Biochemist: The target is a carrier domain-containing protein from Gammaproteobacteria bacterium SG8_31, possibly just one domain of it: MATYEECLKIVRDVLGDQLEPGKTADEKDALVADLGMGSLQMLELVVEIEDLLDISLPLNQLPEIQTVEDFARMLESVSAGSSQ

The starting binder is a nanobody: DVQLVESGGGLVQAGGSLRVSCAASGRTVRLNVIGWFRQAPGKEREFVAAINIYTGKTYYADSVKGRFTISRDSAKNTVYLQMNSLKPEDTAVYYCAADRVRRGQTVITLSNVVYWGQGTQVTVSS

Modelled complex:
Amino acid sequence: MATYEECLKIVRDVLGDQLEPGKTADEKDALVADLGMGSLQMLELVVEIEDLLDISLPLNQLPEIQTVEDFARMLESVSAGSSQ
Amino acid sequence: DVQLVESGGGLVQAGGSLRVSCAASGRTVRLNVIGWFRQAPGKEREFVAAINIYTGKTYYADSVKGRFTISRDSAKNTVYLQMNSLKPEDTAVYYCAADRVRRGQTVITLSNVVYWGQGTQVTVSS
Repeated sequence: MATYEECLKIVRDVLGDQLEPGKTADEKDALVADLGMGSLQMLELVVEIEDLLDISLPLNQLPEIQTVEDFARMLESVSAGSSQ
Repeated sequence: DVQLVESGGGLVQAGGSLRVSCAASGRTVRLNVIGWFRQAPGKEREFVAAINIYTGKTYYADSVKGRFTISRDSAKNTVYLQMNSLKPEDTAVYYCAADRVRRGQTVITLSNVVYWGQGTQVTVSS
């Protein structure tokens, strides 16, 4: 069972690996506005995490995902199997 | 970057047991599978066992099934290979190997390995 902190670390690490060297993603950063992610980069993030964890992420929830924290919460929900 | 450090190799009698471990450090998000290859004198390096450190799914070469068990710790950065019922044929340098495999793909192959450890010698005497 993955905690929010574990999920946040994974998301931040994957983003950091995709971003330019030395750049980090903060929990409150907006994926588009602060990190400059377009539709392609968002899909790449999803695919990379699906590959890393061997899971399927709910693509229908992506429009609601605005920040790094939002993504980490979605990941936590999927890995825990609970909506609460 | 990622670093892999093996430990636990040594000399053991045939029929005995030995446990080797591999500790991964650094940017470990760049990998999801850690496993073991081995190379006996005069032979090519061959796959032994692997584990997906996130799912716990394991993979074994036919030659070691039932005798070797691969496992991970709860932190997912250390992988263990428990080797039981050892035979002289198991004598080799055991290399920790790691890769980032795609969802739905097979376990790591020699050509796909991205990170290698330095190896640890396992010698099985008769």

Where do they meet?

Structural biologist: All structures and binding effects here come from a model and its scoring of the interface, not from measurement. Numbering is sequential along each chain, without an antibody scheme.

The site is mostly helical. Target I10, V14, L52 and L53 offer hydrophobic surface among acidic D13, D17, E48, E50 and D51, and a loop adds D54, I55 and S56. Binder V29, N32 and Y54 cover the hydrophobic part, while R30, R100, R102 and R103 pair with acids.

Biochemist: What does the first step, V29I+T55E+R102Y, do?

Structural biologist: It is predicted to impair binding, so the starting design remains the incumbent. There, V29 in CDR1 rests on target D13 and V14, T55 in CDR2 grazes target L53 and D54, and R102 in CDR3 forms a salt bridge with target D51. The variant cannot be placed reliably. Removing a positive charge and adding a negative one plausibly suits this acidic surface poorly.

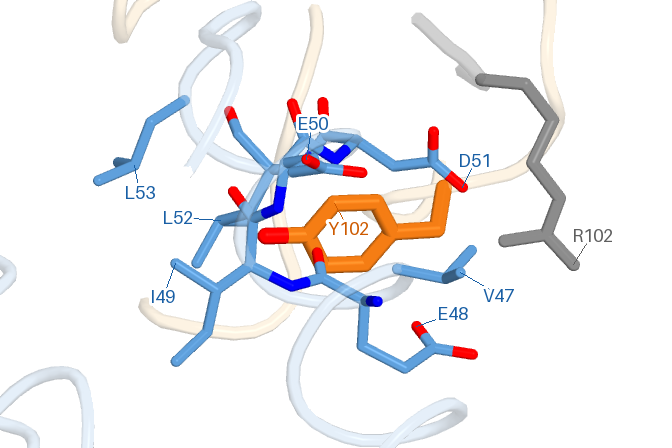
R102Y near target E48, D51 and L52, overlaid on the earlier pose, with the old side chain gray, the new one orange and target residues blue. The close-ups each come from a single predicted structure, whose polar contacts are dashed; the discussion ignores those that don't recur across predictions.

Biochemist: And R30H+R100H+V101L?

Structural biologist: Predicted affinity is much higher, and this becomes the incumbent. In CDR1, R30's salt bridge to target D17 gives way to H30 packing and hydrogen bonding with both D17 and E48. In CDR3, R100 bonds to target E48 and lies against L52, whereas H100 only brushes those and D51. Position 101 skims target D51 either way.

Elsewhere, binder N52 gains a hydrogen bond to the target L52 backbone, T55 meets target L53, and R103 meets target I55. The compact histidines may let the loops settle closer, though no single change can take the credit.

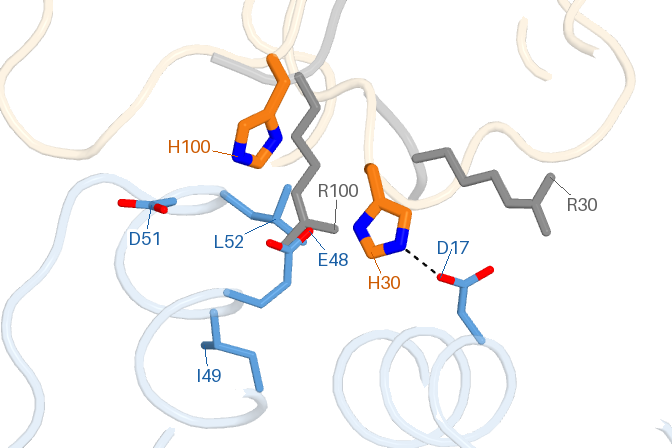
R100H and R30H with target D17, E48, D51 and L52.

Biochemist: How does R27N+Y54V+T55E fare?

Structural biologist: It is expected to be a far weaker binder, and its pose is uncertain. In the incumbent, R27 in CDR1 pairs with target D17, Y54 in CDR2 covers target I10, L52 and L53, and T55 leans on that same L53. Valine probably cannot span the patch, and the other changes make the binder more negative.

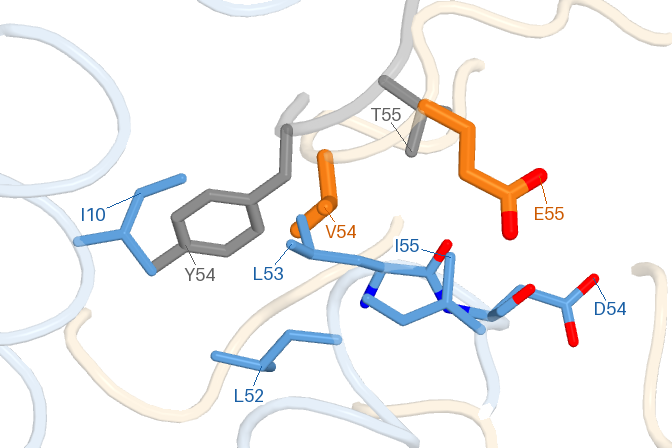
Y54V and T55E on the earlier pose, beside target I10, L52, L53 and D54.

Biochemist: What about V29L+N32R+R103D?

Structural biologist: That is far inferior by the score, with no dependable pose. The incumbent's V29 fits against target D13, V14 and D17, and N32 in CDR1 hydrogen bonds to the backbone of target D51 and L52. R103 in CDR3 forms a salt bridge with target E50 and hydrogen bonds with D51, I55 and S56. Aspartate there would likely be repelled, while the larger CDR1 residues may crowd the surface.

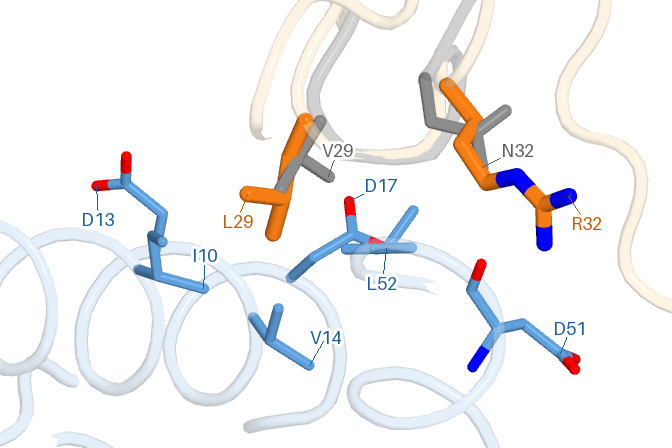
V29L and N32R on the earlier pose, with target D13, V14, D51 and L52.

Biochemist: What happens with R27Q+R103G+G104P?

Structural biologist: Predicted affinity is much lower, and the model finds no convincing placement. Neither new residue at 27 or 103 can form the salt bridges to target D17 and E50. G104 in CDR3 also hydrogen bonds through its backbone to target D54, which proline, rigid and lacking an amide hydrogen, could disrupt.

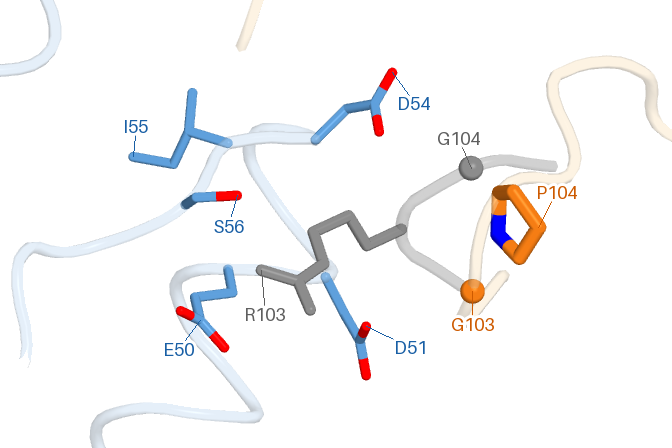
R103G and G104P on the earlier pose, near target E50, D54, I55 and S56.

Biochemist: And V29F+H30Y+L101S?

Structural biologist: This is expected to reduce affinity sharply. The new contacts are uncertain, but two large rings may not fit where V29 meets target V14 and H30 bonds to target D17 and E48. L101 hardly reaches target D51, so serine has little direct contact to lose.

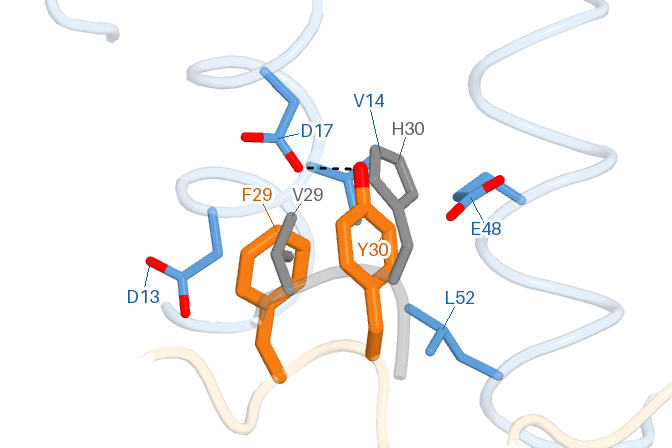
V29F and H30Y with target D13, V14, D17 and E48.

Biochemist: How do the same positions respond to V29R+H30N+L101S?

Structural biologist: The variant is predicted to bind far more weakly, again without a trustworthy pose. Arginine might complement target D13 and D17, yet it is probably too long for valine's place, and asparagine may not reproduce H30's bonds. Both this step and the previous one include L101S, so an effect on CDR3 shape is also possible.

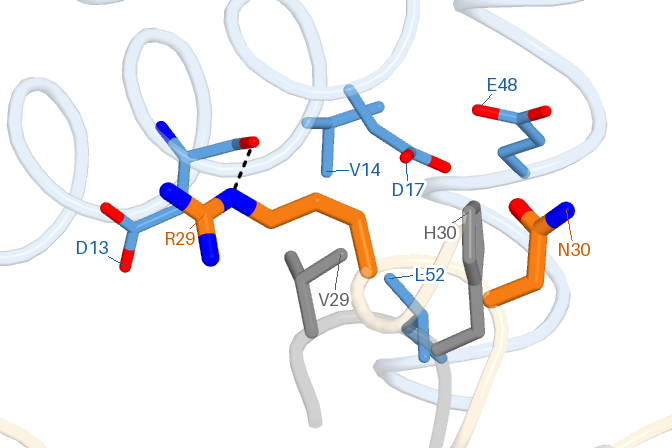
V29R and H30N beside target D13, V14, D17 and E48.

Biochemist: What comes of I34M+S111A+V114L?

Structural biologist: It is predicted to improve binding, and all three changes carry forward. Position 34 in CDR1 and positions 111 and 114 in CDR3 have no persistent target contact before or after, so contacts don't explain the gain. Altered packing within the nanobody might support the loops.

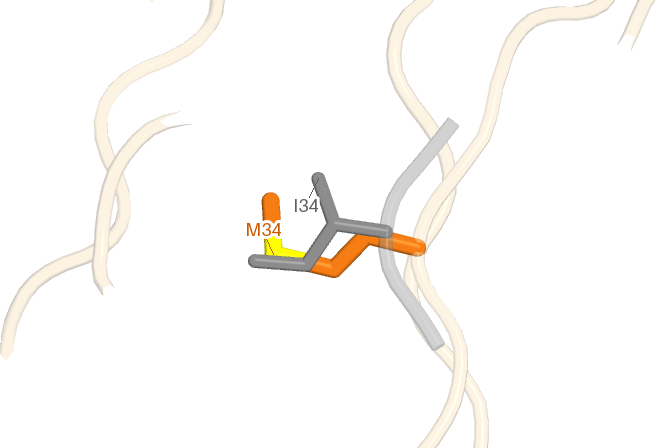
I34M, with no target residue close enough to be drawn.

Biochemist: And I53T+D99I+L101M?

Structural biologist: This is superior by the score and becomes the incumbent. Binder positions 53 in CDR2 and 99 in CDR3 make no steady target contact in either form, and M101 grazes target D51 as leucine does. Losing D99's negative charge could help near an acidic target, but that is only an inference.

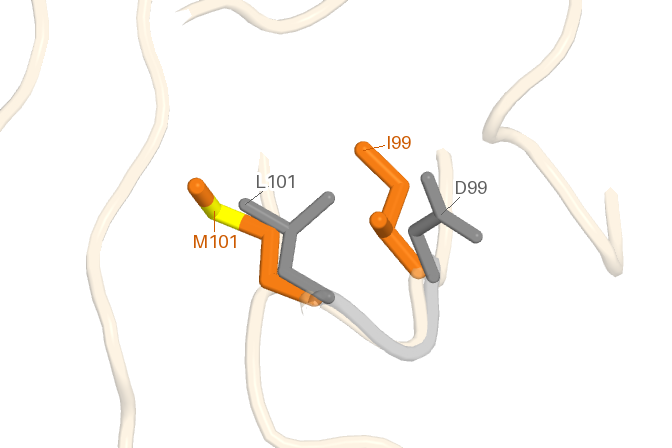
L101M and D99I, with no target residue near enough to show.

Biochemist: Where does T55I+H100R+L114V land?

Structural biologist: Predicted affinity is essentially unchanged, so the incumbent stays. Its H100 now packs against and hydrogen bonds to target D51, and arginine replaces that with salt bridges to target E48 and D51. Binder K57 and R102 gain bridges to target D54 and D51, respectively. Isoleucine at 55 keeps threonine's contact with target L53, and position 114 remains off the interface. The cost of stripping water from the charges may cancel the benefit of pairing them.

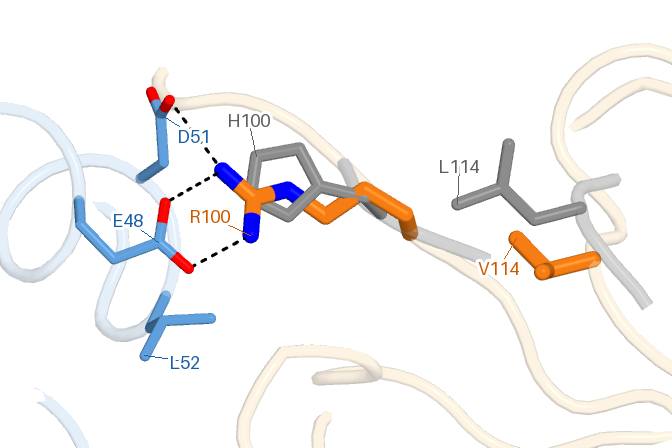
H100R and L114V, with target E48, D51 and L52.

Biochemist: What about V29S+Y54L+R102F?

Structural biologist: It is expected to be a much weaker binder, and no pose is convincing. Serine offers less nonpolar surface than V29 presents to target V14, and leucine lacks the flat ring that Y54 lays across target I10, L52 and L53. Phenylalanine removes a positive charge beside target D51. Any of these could contribute.

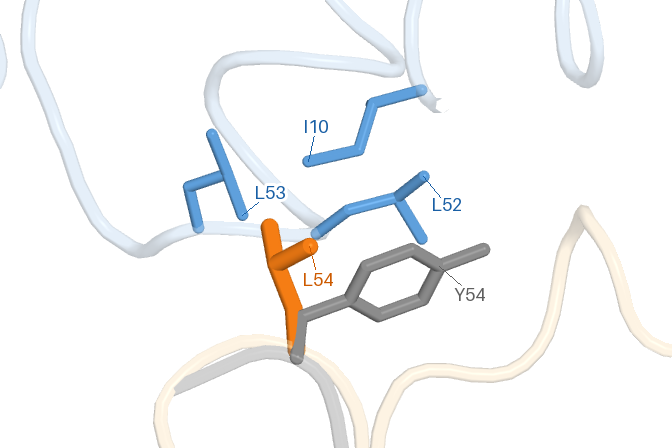
Y54L on the earlier pose, with target I10, L52 and L53.

Biochemist: How does V29I+T53I+L114V compare?

Structural biologist: It is far inferior by the score. I29 keeps valine's packing against target D13 and V14 but loses D17. Binder positions 53 and 114 revert to their starting residues, still without steady contact. Position 29 may be sensitive to even one extra carbon, but such a small contact difference doesn't fully explain the drop, and the reversions could matter.

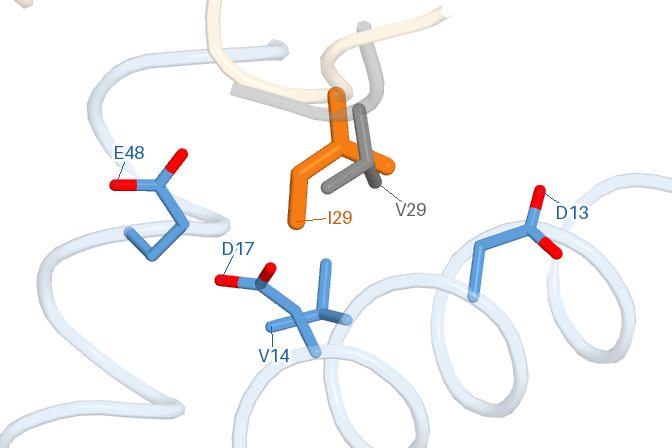
V29I among target D13, V14, D17 and E48.

Biochemist: And H30R+H100R+M101V?

Structural biologist: Predicted affinity is lower. H30, which in this incumbent only brushes target E48 and L52, becomes an arginine forming salt bridges with target D17 and E48. R100 trades histidine's hydrogen bond for bridges to target E48 and D51, position 101 stays peripheral, and R103 regains a bond to the target I55 backbone. Together with the second step, this suggests the histidine pair suits the site better despite fewer salt bridges, although position 101 changes both times.

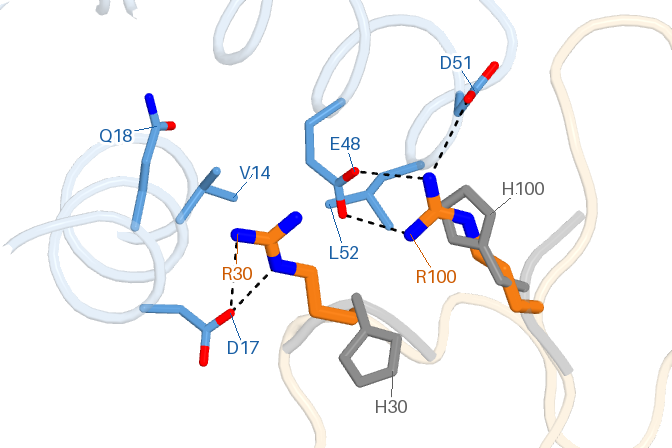
H30R and H100R with target D17, E48 and D51.

Biochemist: What does H30K+Y54F+G104I do?

Structural biologist: It is predicted to impair binding severely, leaving the pose unresolved. Phenylalanine retains a ring for target I10, L52 and L53 but lacks the hydroxyl. Lysine puts a long, flexible chain in H30's place near target E48, and isoleucine may distort the backbone where G104 bonds to target D54. These effects cannot be separated.

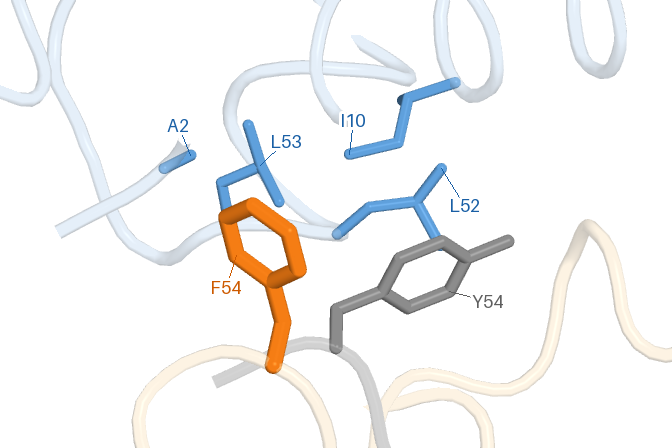
Y54F with target A2, I10, L52 and L53.

Biochemist: How about N32Q+T55Y+H100K?

Structural biologist: A large loss of affinity is expected, and the new contacts can't be read reliably. Glutamine's extra length may misalign the amide that N32 offers to the target D51 and L52 backbone. Tyrosine could crowd target L53, and lysine may not reproduce H100's fit against target D51.

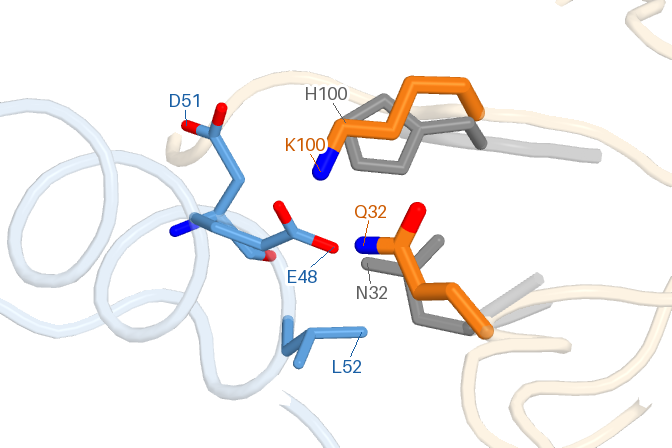
N32Q and H100K near target E48, D51 and L52.

Biochemist: And N32H+R102Q+R103L?

Structural biologist: Predicted affinity is far lower, with no credible placement. The step removes N32's backbone-binding amide and two positive charges beside target D51 and E50. Leucine's side chain could pack, but cannot replace R103's polar bonds to target E50 and S56, which is a likely part of the loss.

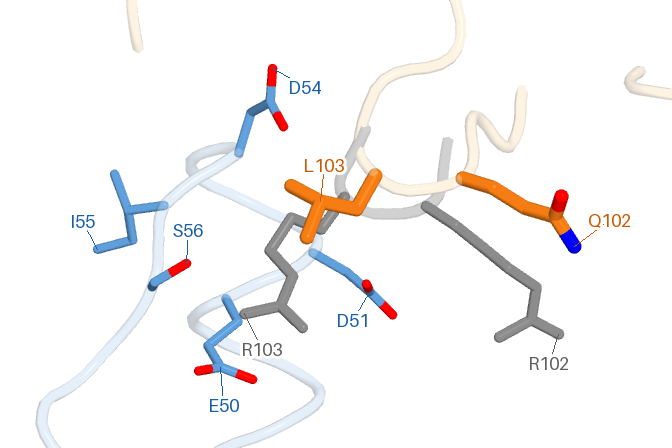
R103L and R102Q on the earlier pose, with target E50, D51, D54 and S56.

Biochemist: Which design comes out best overall?

Structural biologist: The incumbent from the ninth step, carrying R30H+I34M+I53T+D99I+R100H+V101M+S111A+V114L. It is expected to be a much stronger binder than the start, though confidence in its modelled interface is moderate.

Its sequence is: DVQLVESGGGLVQAGGSLRVSCAASGRTVHLNVMGWFRQAPGKEREFVAAINTYTGKTYYADSVKGRFTISRDSAKNTVYLQMNSLKPEDTAVYYCAAIHMRRGQTVITLANVLYWGQGTQVTVSS

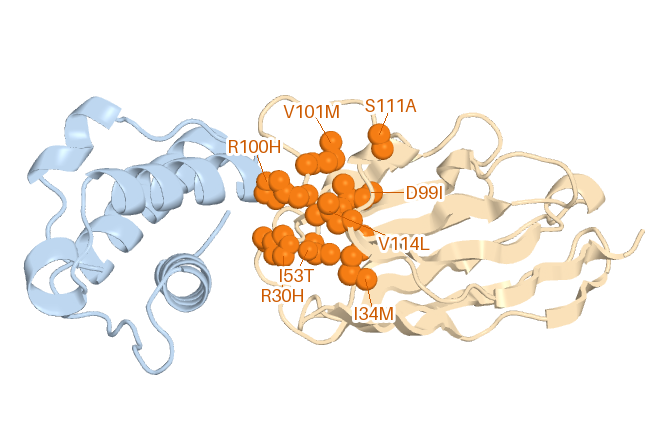
The whole final complex, with the target pale blue, the binder pale orange and side chains that differ from the start as orange spheres.

Biochemist: So what does this target want from a binder?

Structural biologist: The predictions favor a compact V29 against target D13, V14 and D17, and an aromatic Y54 over target I10, L52 and L53, with T55 alongside. The short amides of binder N32 and N52 bond to the target backbone. R103 supplies length and charge for target E50 and the neighboring loop, while flexible G104 bonds to target D54. R27 pairs with target D17, and R102 rests against target D51.

They also favor histidines at binder 30 and 100 over a pair of arginines, since extra salt bridges do not ensure higher predicted affinity, and they reward some changes outside the direct contacts. They argue against adding acids that face the site, resizing V29 or N32, and replacing Y54, R103 or G104. Because every step combines changes, each single-position preference remains an inference.